Changing a nanobody against an Actinomycetes DUF3253 protein

The target was a DUF3253 domain-containing protein from Actinomycetes.

Target sequence: MSGASSPGRDGERSRLLAHVRREPHPGGVADVDEVLERTIGALLDQRRPDASICPSEAARAVDPEGWRELMPAARAAAGRLAAAGEAEVTQGGEVVDVATARGPVRVRRPR

Starting nanobody, numbered sequentially along the chain: EVQLVESGGGVVQPGRSLRLSCAASGFDIGESIVHWVRQAPGKGLEWIGNIYVVGIAFYNPSLKSLVTISRDDSTNTLYLQMNSLRAEDTAIYYCARRKSVVRPVSSYYWGKGTLVTVSS

In silico complex, binder last:
């Protein structure tokens, strides 16, 4: 007779692990902004030099379930990379300022 | 069925290094955010670090110089390299998967743990 798994045990493990860290990892917290910046860089480095990505790719890579909540931070991270000269934000192939651009943008390495 | 199985624990002398493994099944470790945590005898859980989908690892600052997390997508395995081990590193070491960092409720999957004893 297979015993039904106890819901309390699985939930207890989940609560215990969540209790250890409040996520993101607080004691060694790279804030989400730093994680998104490094993620954009890593995604670009994993692609062809002339490829572009959508900021949603970085948001999804950081949080597959909650990525929509990360979209403003992902766009801001792209902007910081652009301000540092490490990336360009584009719309329709034209370099734009992510702070004033409306609608979807792409991110690429500078030409 | 989602499973995480830690291995590589044992008795080691202070100052030595040890590499722990976490074999994942039932999900792709390269598409998940996976953590290492530990629990010393009589203490609460301590977060060691995690690795994100793109392979970037983040660490508890108090442990950052002593540990390295890596992942092998082809074997679906997570690793924890620990260096310069001390008696206070004696603990049960667990790997754990959490599905979301921003959502308030997320299921965790975690393993049975592997014991590391640092003793002369």
């Amino acid at each position: 007779m297979s015993g039904a798994s106890s819901p309390g045990r699985d939930g207890e493990r989940s609560r215990l692990l969540a209790h250890v860290r409040r996520e993101p990892h607080p004691g060694g917290v790279a804030d989400v902004d730093e994680v998104l910046e490094r993620t954009i860089g890593a995604l670009l480095d994993q692609r062809r030099p002339d490829a572009s990505i959508c900021p949603s790719e970085a948001a999804r890579a950081v949080d597959p379930e909650g990525w929509r909540e990360l979209m403003p931070a992902a766009r801001a991270a792209a902007g910081r990379l652009a301000a540092a000269g490490e990336a360009e934000v584009t719309q329709g192939g034209e370099v734009v300022d992510v702070a004033t651009a409306r609608g979807p943008v792409r991110v690429r390495r500078p030409r | 069925e989602v499973q995480l199985v830690e291995s590589g624990g044992g008795v080691v002398q202070p100052g030595r290094s040890l590499r722990l493994s976490c074999a994942a099944s039932g999900f792709d470790i390269g598409e998940s955010i996976v953590h290492w945590v530990r629990q010393a005898p009589g203490k609460g859980l301590e977060w060691i670090g995690n690795i994100y989908v793109v392979g970037i690892a983040f660490y508890n600052p108090s442990l950052k110089s002593l540990v390295t997390i890596s992942r092998d997508d082809s074997t679906n395995t997570l690793y924890l390299q620990m260096n310069s081990l001390r008696a206070e590193d004696t603990a049960i070491y667990y790997c754990a998967r959490r599905k979301s960092v921003v959502r308030p409720v997320s299921s965790y999957y975690w393993g049975k743990g592997t014991l590391v004893t640092v003793s002369s």

Every structure and outcome here is a computed prediction, and none was measured.

The first variant changed the binder's Ile56 to Val and Phe58 to Ser, both in CDR2. It ranked far lower than the starting design, which remained the incumbent, the best design so far. Ile56 had rested against target Arg38, and Phe58 against Glu34, Val35 and Arg38 on the same helix. The variant could not be placed reliably on the target. Shrinking both side chains probably removed useful hydrophobic surface, though neither change was isolated.

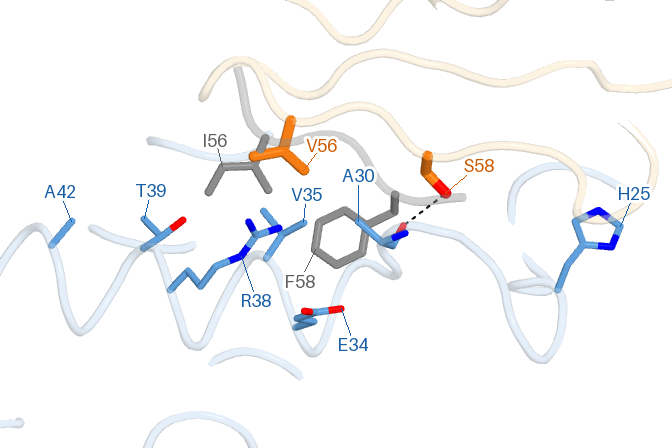
Ile56 to Val and Phe58 to Ser near target Glu34, Val35 and Arg38, with old side chains gray, new ones orange and target residues blue. Dashes in these pictures mark polar contacts in a single prediction; a bond that most other predictions lack is treated as absent in the text.

Changing Val101 to Asn in the binder's CDR3 was predicted to be severely damaging. Valine had leaned on target Asp63 and shared a backbone hydrogen bond with it, while the variant had no dependable binding pose. Asparagine is similar in size but polar, which suggests that this position needed a hydrophobic side chain.

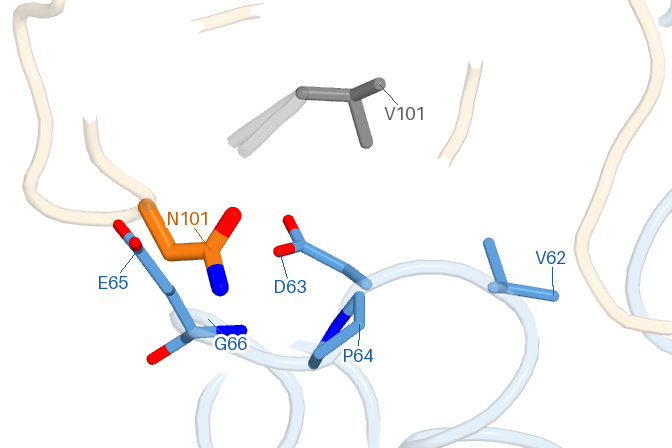
Val101 to Asn near target Val62 and Asp63, with the variant laid onto the earlier pose.

Asn50 to Trp in CDR2, together with Arg103 to Ser in CDR3, gave a much poorer predicted binder. Asn50 had only grazed target His25. Arg103 had formed a salt bridge with target Glu69, hydrogen bonded to the Glu65 backbone and touched Gly66. No convincing complex emerged for the variant, so the bulky new ring, the lost charge pair or both could have been responsible.

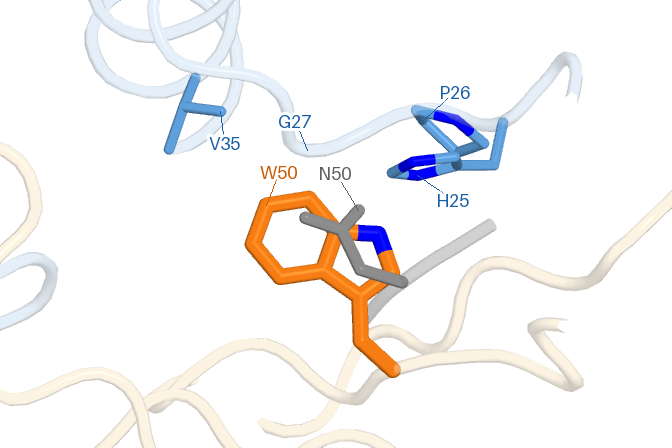
Asn50 to Trp beside target His25, Pro26 and Gly27.

Ala57 to Thr in CDR2 and Val101 to Ile in CDR3 were predicted to be advantageous, and this variant became the incumbent. The pose shifted, and position 57 went from a marginal contact with target Arg38 to a backbone hydrogen bond with it. Ile101 kept the backbone bond to target Asp63, though it no longer packed against that residue. Isoleucine preserves valine's branched, nonpolar character, but the gain could not be assigned to either change alone.

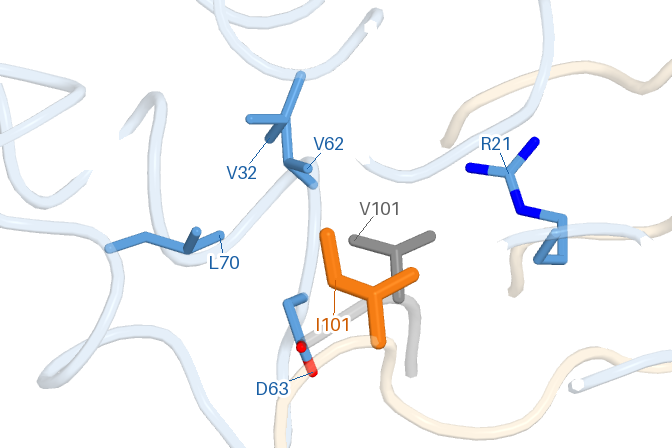
Val101 to Ile among target Val32, Val62, Asp63 and Leu70.

On that background, Lys99 to Thr in CDR3 was predicted to be tolerated, ranking about level with the incumbent, and was not kept. Lysine had made no consistent target contact, and threonine only brushed Asp63, Pro64 and Glu65. The binder moved, and its Val102 and Arg103 lost their contacts with target Glu69, so the salt bridge appeared dispensable in this setting.

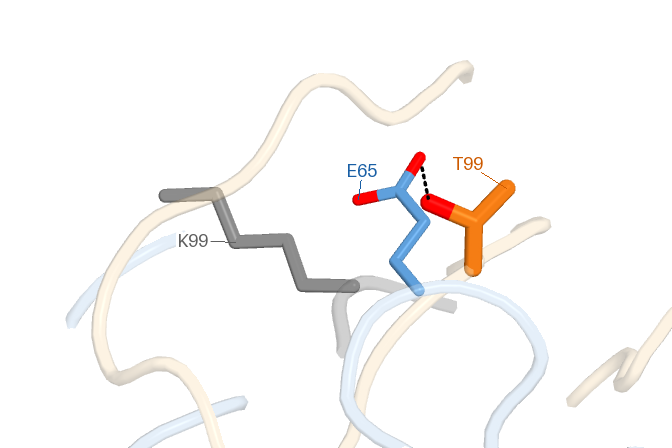
Lys99 to Thr near target Glu65, with the old binder laid onto the new pose.

A variant carrying Ile56 to Thr and Arg103 to Asp was computed to be strongly unfavorable. In the incumbent, Ile56 lay against target Arg38, while Arg103 engaged target Glu69 and the Glu65 backbone. The variant's placement was too uncertain to show new contacts. An aspartate near those glutamates would be expected to repel them, and threonine offered the helix less nonpolar surface, so both changes were plausible culprits.

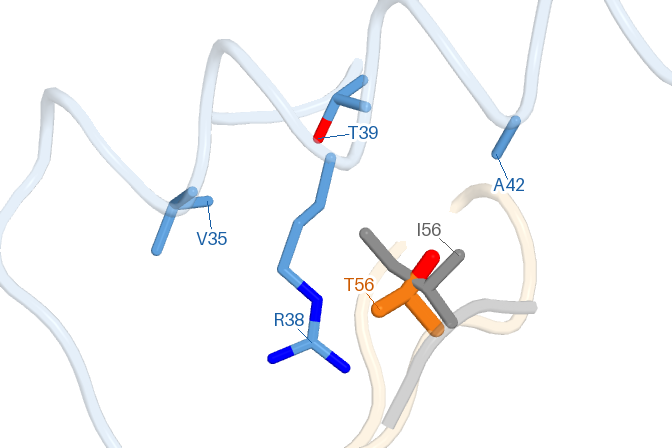
Ile56 to Thr near target Val35, Arg38 and Thr39.

Changing Tyr108 to Lys in CDR3 left the ranking about the same, and the incumbent stayed. Tyrosine had covered Ser14, Leu17 and Ala18 on a target helix. In a shifted pose, lysine retained only the Leu17 contact. Its long aliphatic stem may have been enough to stand in for the ring against that leucine.

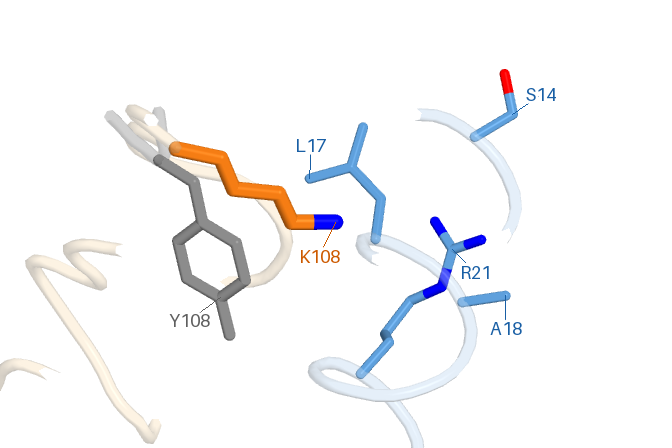
Tyr108 to Lys beside target Ser14, Leu17 and Ala18.

The variant with Ile101 to Met ranked lower than the incumbent. Isoleucine's backbone hydrogen bond to target Asp63 gave way to one with Glu65, and methionine settled against Pro64 and Glu65. As the pose moved, binder Val102 lost contact with target Glu69. Methionine is hydrophobic but long and flexible, so a compact, branched shape seemed to matter here as well.

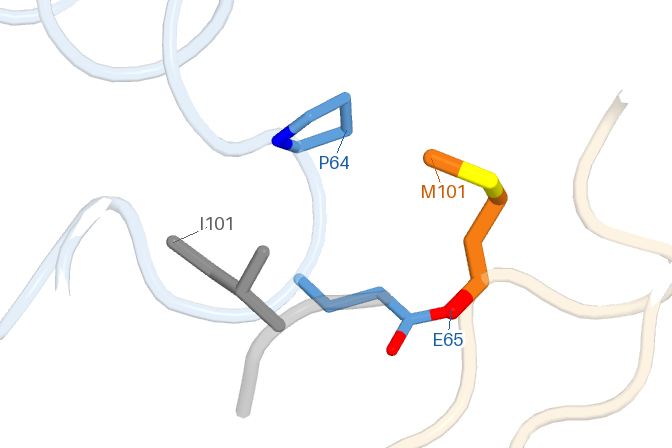
Ile101 to Met near target Pro64 and Glu65, with the old binder laid onto the new pose.

Tyr108 to Trp was computed to be roughly neutral and was not carried forward. The larger ring touched only target Leu17, where tyrosine had also reached Ser14 and Ala18, and a shift in pose separated binder Val102 from target Glu69. With tyrosine, lysine and tryptophan ranking alike and all reaching Leu17, this position looked permissive.

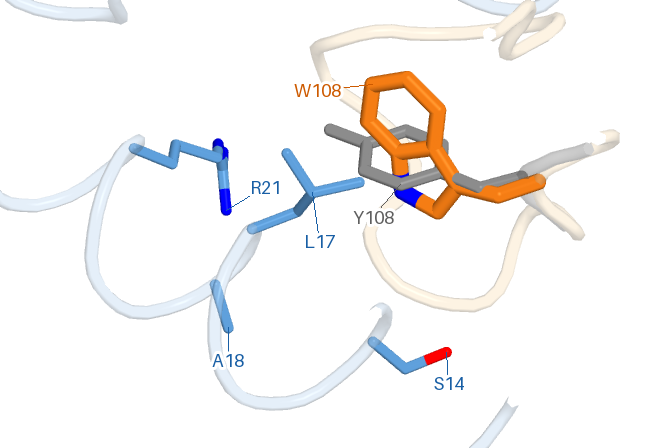
Tyr108 to Trp beside target Ser14, Leu17 and Ala18.

Combining Ile56 to Leu in CDR2 with Ser100 to Asp in CDR3 was predicted to be highly damaging. Ile56 had contacted target Arg38, and Ser100 had hydrogen bonded to target Asp63 while lying against Glu65. The variant yielded no trustworthy pose. A negative charge beside two acidic residues is a likely liability, although leucine's different branching may also have contributed.

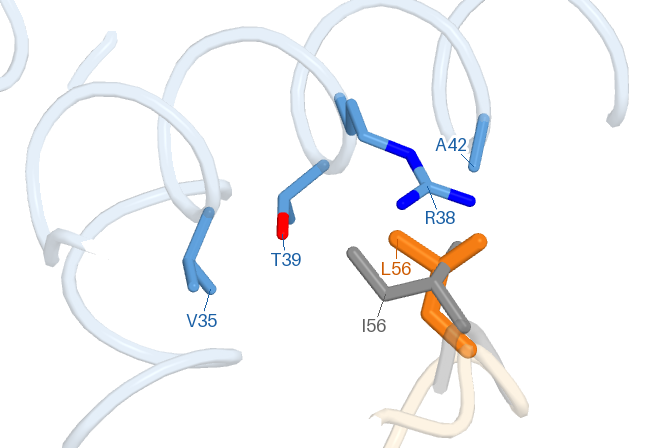
Ile56 to Leu near target Val35, Arg38 and Thr39.

Ile56 to Gly with Tyr108 to Phe ranked far lower. The original residues had met two target helices, Ile56 at Arg38 and Tyr108 at Ser14, Leu17 and Ala18, and the variant's position on the target was unresolved. Since position 108 had accepted more drastic changes, suspicion fell on glycine, which removes the side chain and loosens the backbone, but it was not tested alone.

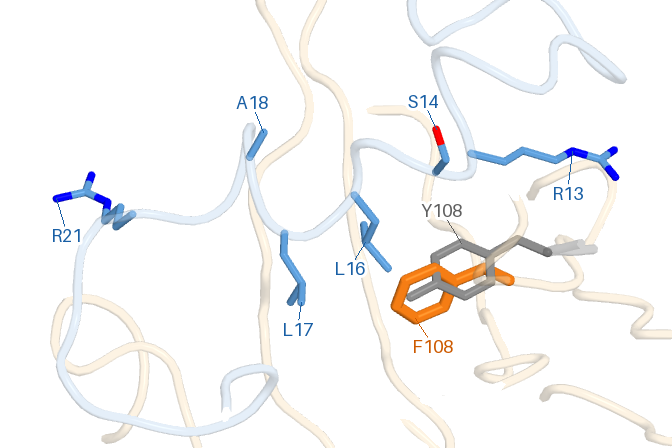
Tyr108 to Phe near target Ser14, Leu17 and Ala18.

Thr57 to Trp and Lys99 to Ser together made a far poorer predicted binder. The pose shifted, and threonine's backbone hydrogen bond to target Arg38 disappeared, with tryptophan finding no stable contact in its place. Ser99 skimmed target Asp63 and Glu65, where lysine had lacked a regular partner. The earlier tolerance at position 99 pointed toward the bulky tryptophan, without proving it responsible.

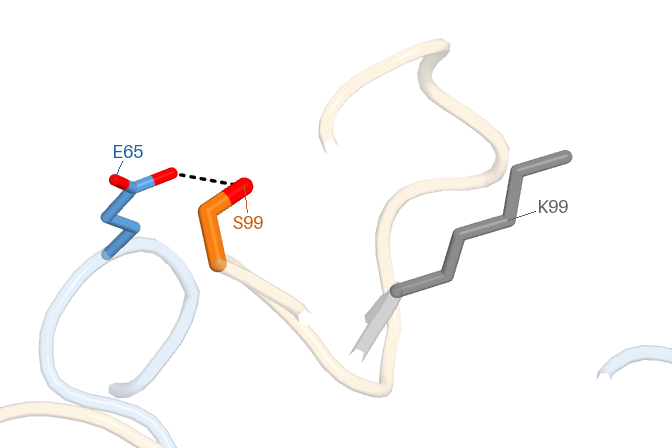
Lys99 to Ser near target Glu65, with the old binder laid onto the new pose.

The single change Arg98 to Thr in CDR3 ranked higher and gave a new incumbent. Arginine had sat close to the target's Arg21, bringing two positive charges together. Threonine made no lasting target contact, so the benefit probably came from relieving that repulsion. In the adjusted pose, binder Ile101 gained packing against target Val62 and binder Val102 against Asp63, while binder Tyr52 lost its contact with Val62.

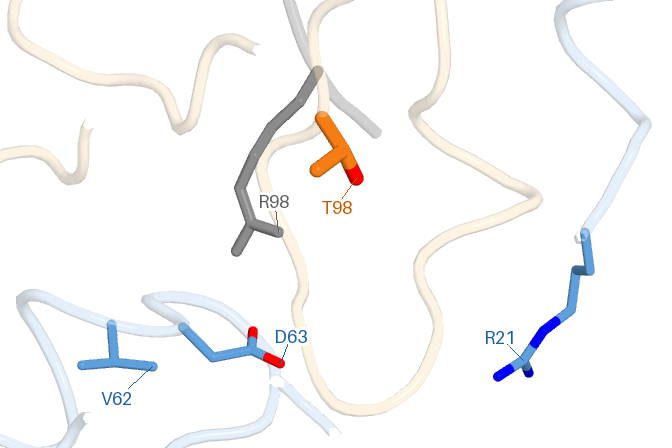
Arg98 to Thr near target Arg21, Val62 and Asp63.

In the binder's CDR1, His35 to Tyr was computed to be unfavorable. Neither histidine nor the larger tyrosine held a consistent contact with the target, so the contacts did not explain this result.

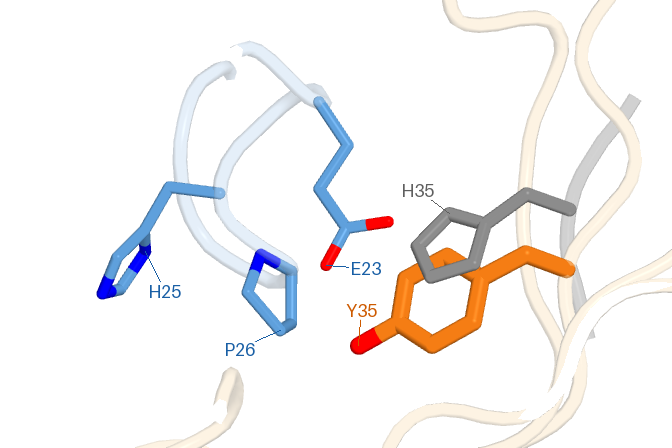
His35 to Tyr near target Glu23, His25 and Pro26.

Ile56 to Asn, paired with Tyr109 to Phe in CDR3, produced a poorer predicted binder. Isoleucine had packed against target Arg38 and Thr39, whereas asparagine formed a hydrogen bond to Thr39. Neither residue at 109 engaged the target steadily. The pose moved, bringing binder Trp47 onto target Gly28 and binder Tyr52 back onto target Val62. These gains may have been too little to replace isoleucine's packing, though an indirect effect from position 109 remained possible.

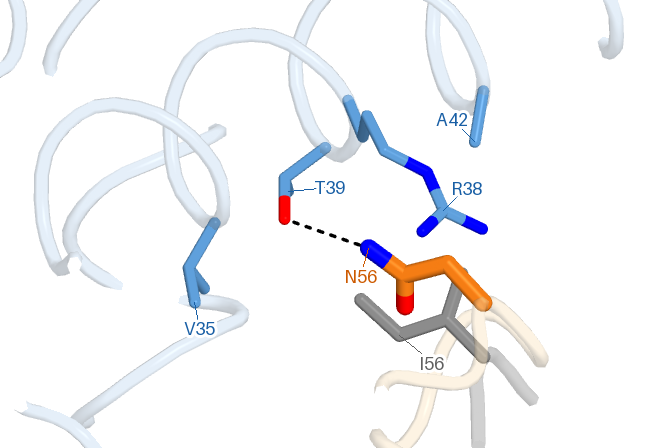
Ile56 to Asn beside target Arg38 and Thr39.

Changing Ser100 to His was predicted to be damaging. Serine's hydrogen bond to target Asp63 was lost, and in a shifted pose histidine lay against Glu65 and made a backbone hydrogen bond with target Arg21. A small hydroxyl group is a natural partner for a carboxylate, and it apparently suited this loop better than a ring did.

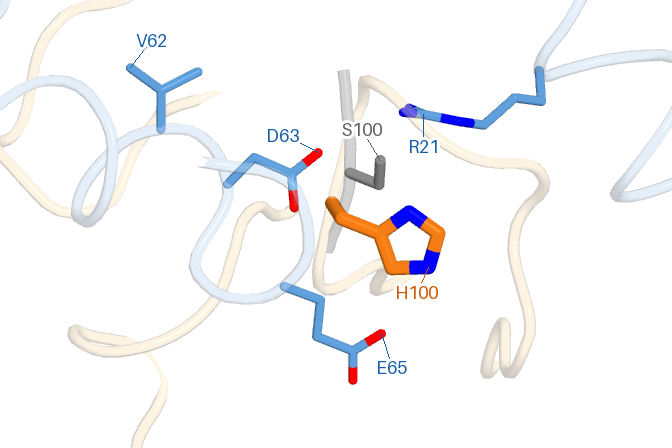
Ser100 to His among target Arg21, Asp63 and Glu65.

Phe58 to Ser in CDR2 with Pro104 to Tyr in CDR3 ranked much lower. Position 58 traded its packing across target Glu34, Val35 and Arg38 for a hydrogen bond to Asp31. Proline had rested on target Arg21, which tyrosine scarcely reached. The displaced binder gained contacts from Tyr52 to target Val62 and Lys99 to target Glu65, but its Val54 came away from target Ala42, Leu43 and Gln46. Reduced CDR2 contact along that helix may explain the drop, with either change a possible cause.

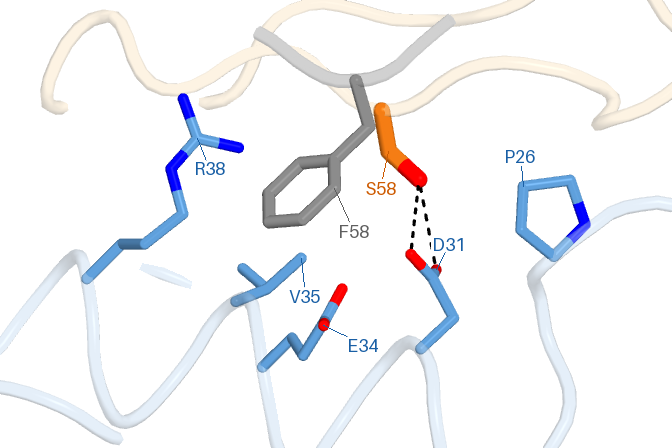
Phe58 to Ser near target Asp31, Glu34, Val35 and Arg38.

Lys99 to Thr combined with Val102 to Leu in CDR3 was computed to be favorable, and both changes were kept. Position 99 only brushed target Val62, Asp63 and Pro64, before and after. Leucine retained the backbone hydrogen bond to target Asp63 and the packing against Gly66, Glu69 and Leu70, while giving up packing against Asp63. With the pose shifted, binder Ile101 reached target Val35 and formed a backbone-to-backbone hydrogen bond with Val62. The pair may have seated CDR3 more snugly. Thr99 had been neutral on an earlier background, but Leu102 was never tested alone.

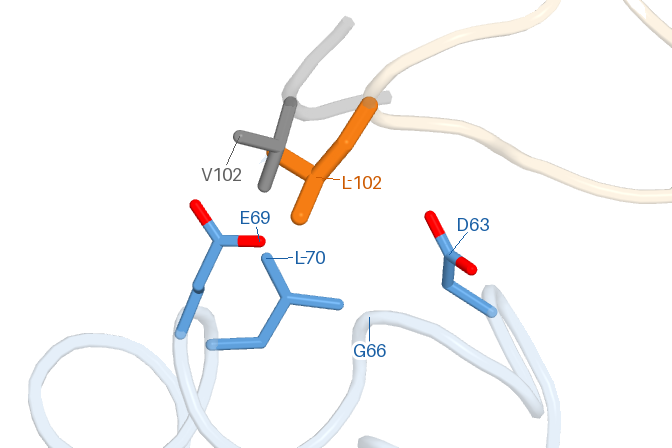
Val102 to Leu among target Asp63, Gly66, Glu69 and Leu70.

That variant was the best overall. It ranked far higher than the start, had a confidently predicted interface, and carried Ala57 to Thr, Arg98 to Thr, Lys99 to Thr, Val101 to Ile and Val102 to Leu.

Final sequence: EVQLVESGGGVVQPGRSLRLSCAASGFDIGESIVHWVRQAPGKGLEWIGNIYVVGITFYNPSLKSLVTISRDDSTNTLYLQMNSLRAEDTAIYYCARTTSILRPVSSYYWGKGTLVTVSS

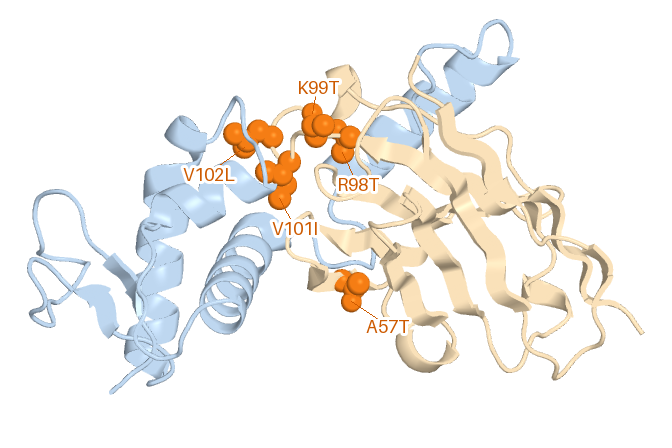
The final complex, with the target pale blue, the binder pale orange and side chains that differ from the start as orange spheres.

The predictions favored a binder that laid hydrophobic CDR2 side chains along the target helix from Glu34 to Gln46. Binder Val54, Ile56 and Phe58 supplied much of that surface, Thr57 added a backbone hydrogen bond to target Arg38, and Tyr52 linked target Val35 and Arg21. Every variant that replaced Ile56 or Phe58 ranked lower, though each carried two changes. Binder framework residues, including Val37, Leu45, Trp47 and Trp110, covered another patch around target Leu16, Leu17 and Val20, but were never varied.

In CDR3, the predictions favored a small hydrogen bond donor at 100 facing target Asp63, and a compact, branched hydrophobic residue at 101, which ended up among target Val32, Val35, Val62 and Leu70. The best design followed these with an aliphatic residue at 102 and an arginine at 103 paired with target Glu69, while position 108 allowed variety. The predictions argued against a positive charge at binder position 98 near target Arg21, tyrosine at 35, and a polar or long, flexible side chain at 101. Less directly, the paired changes warned against tryptophan at 50 or 57 and against acidic residues at 100 or 103, where the target was already negatively charged.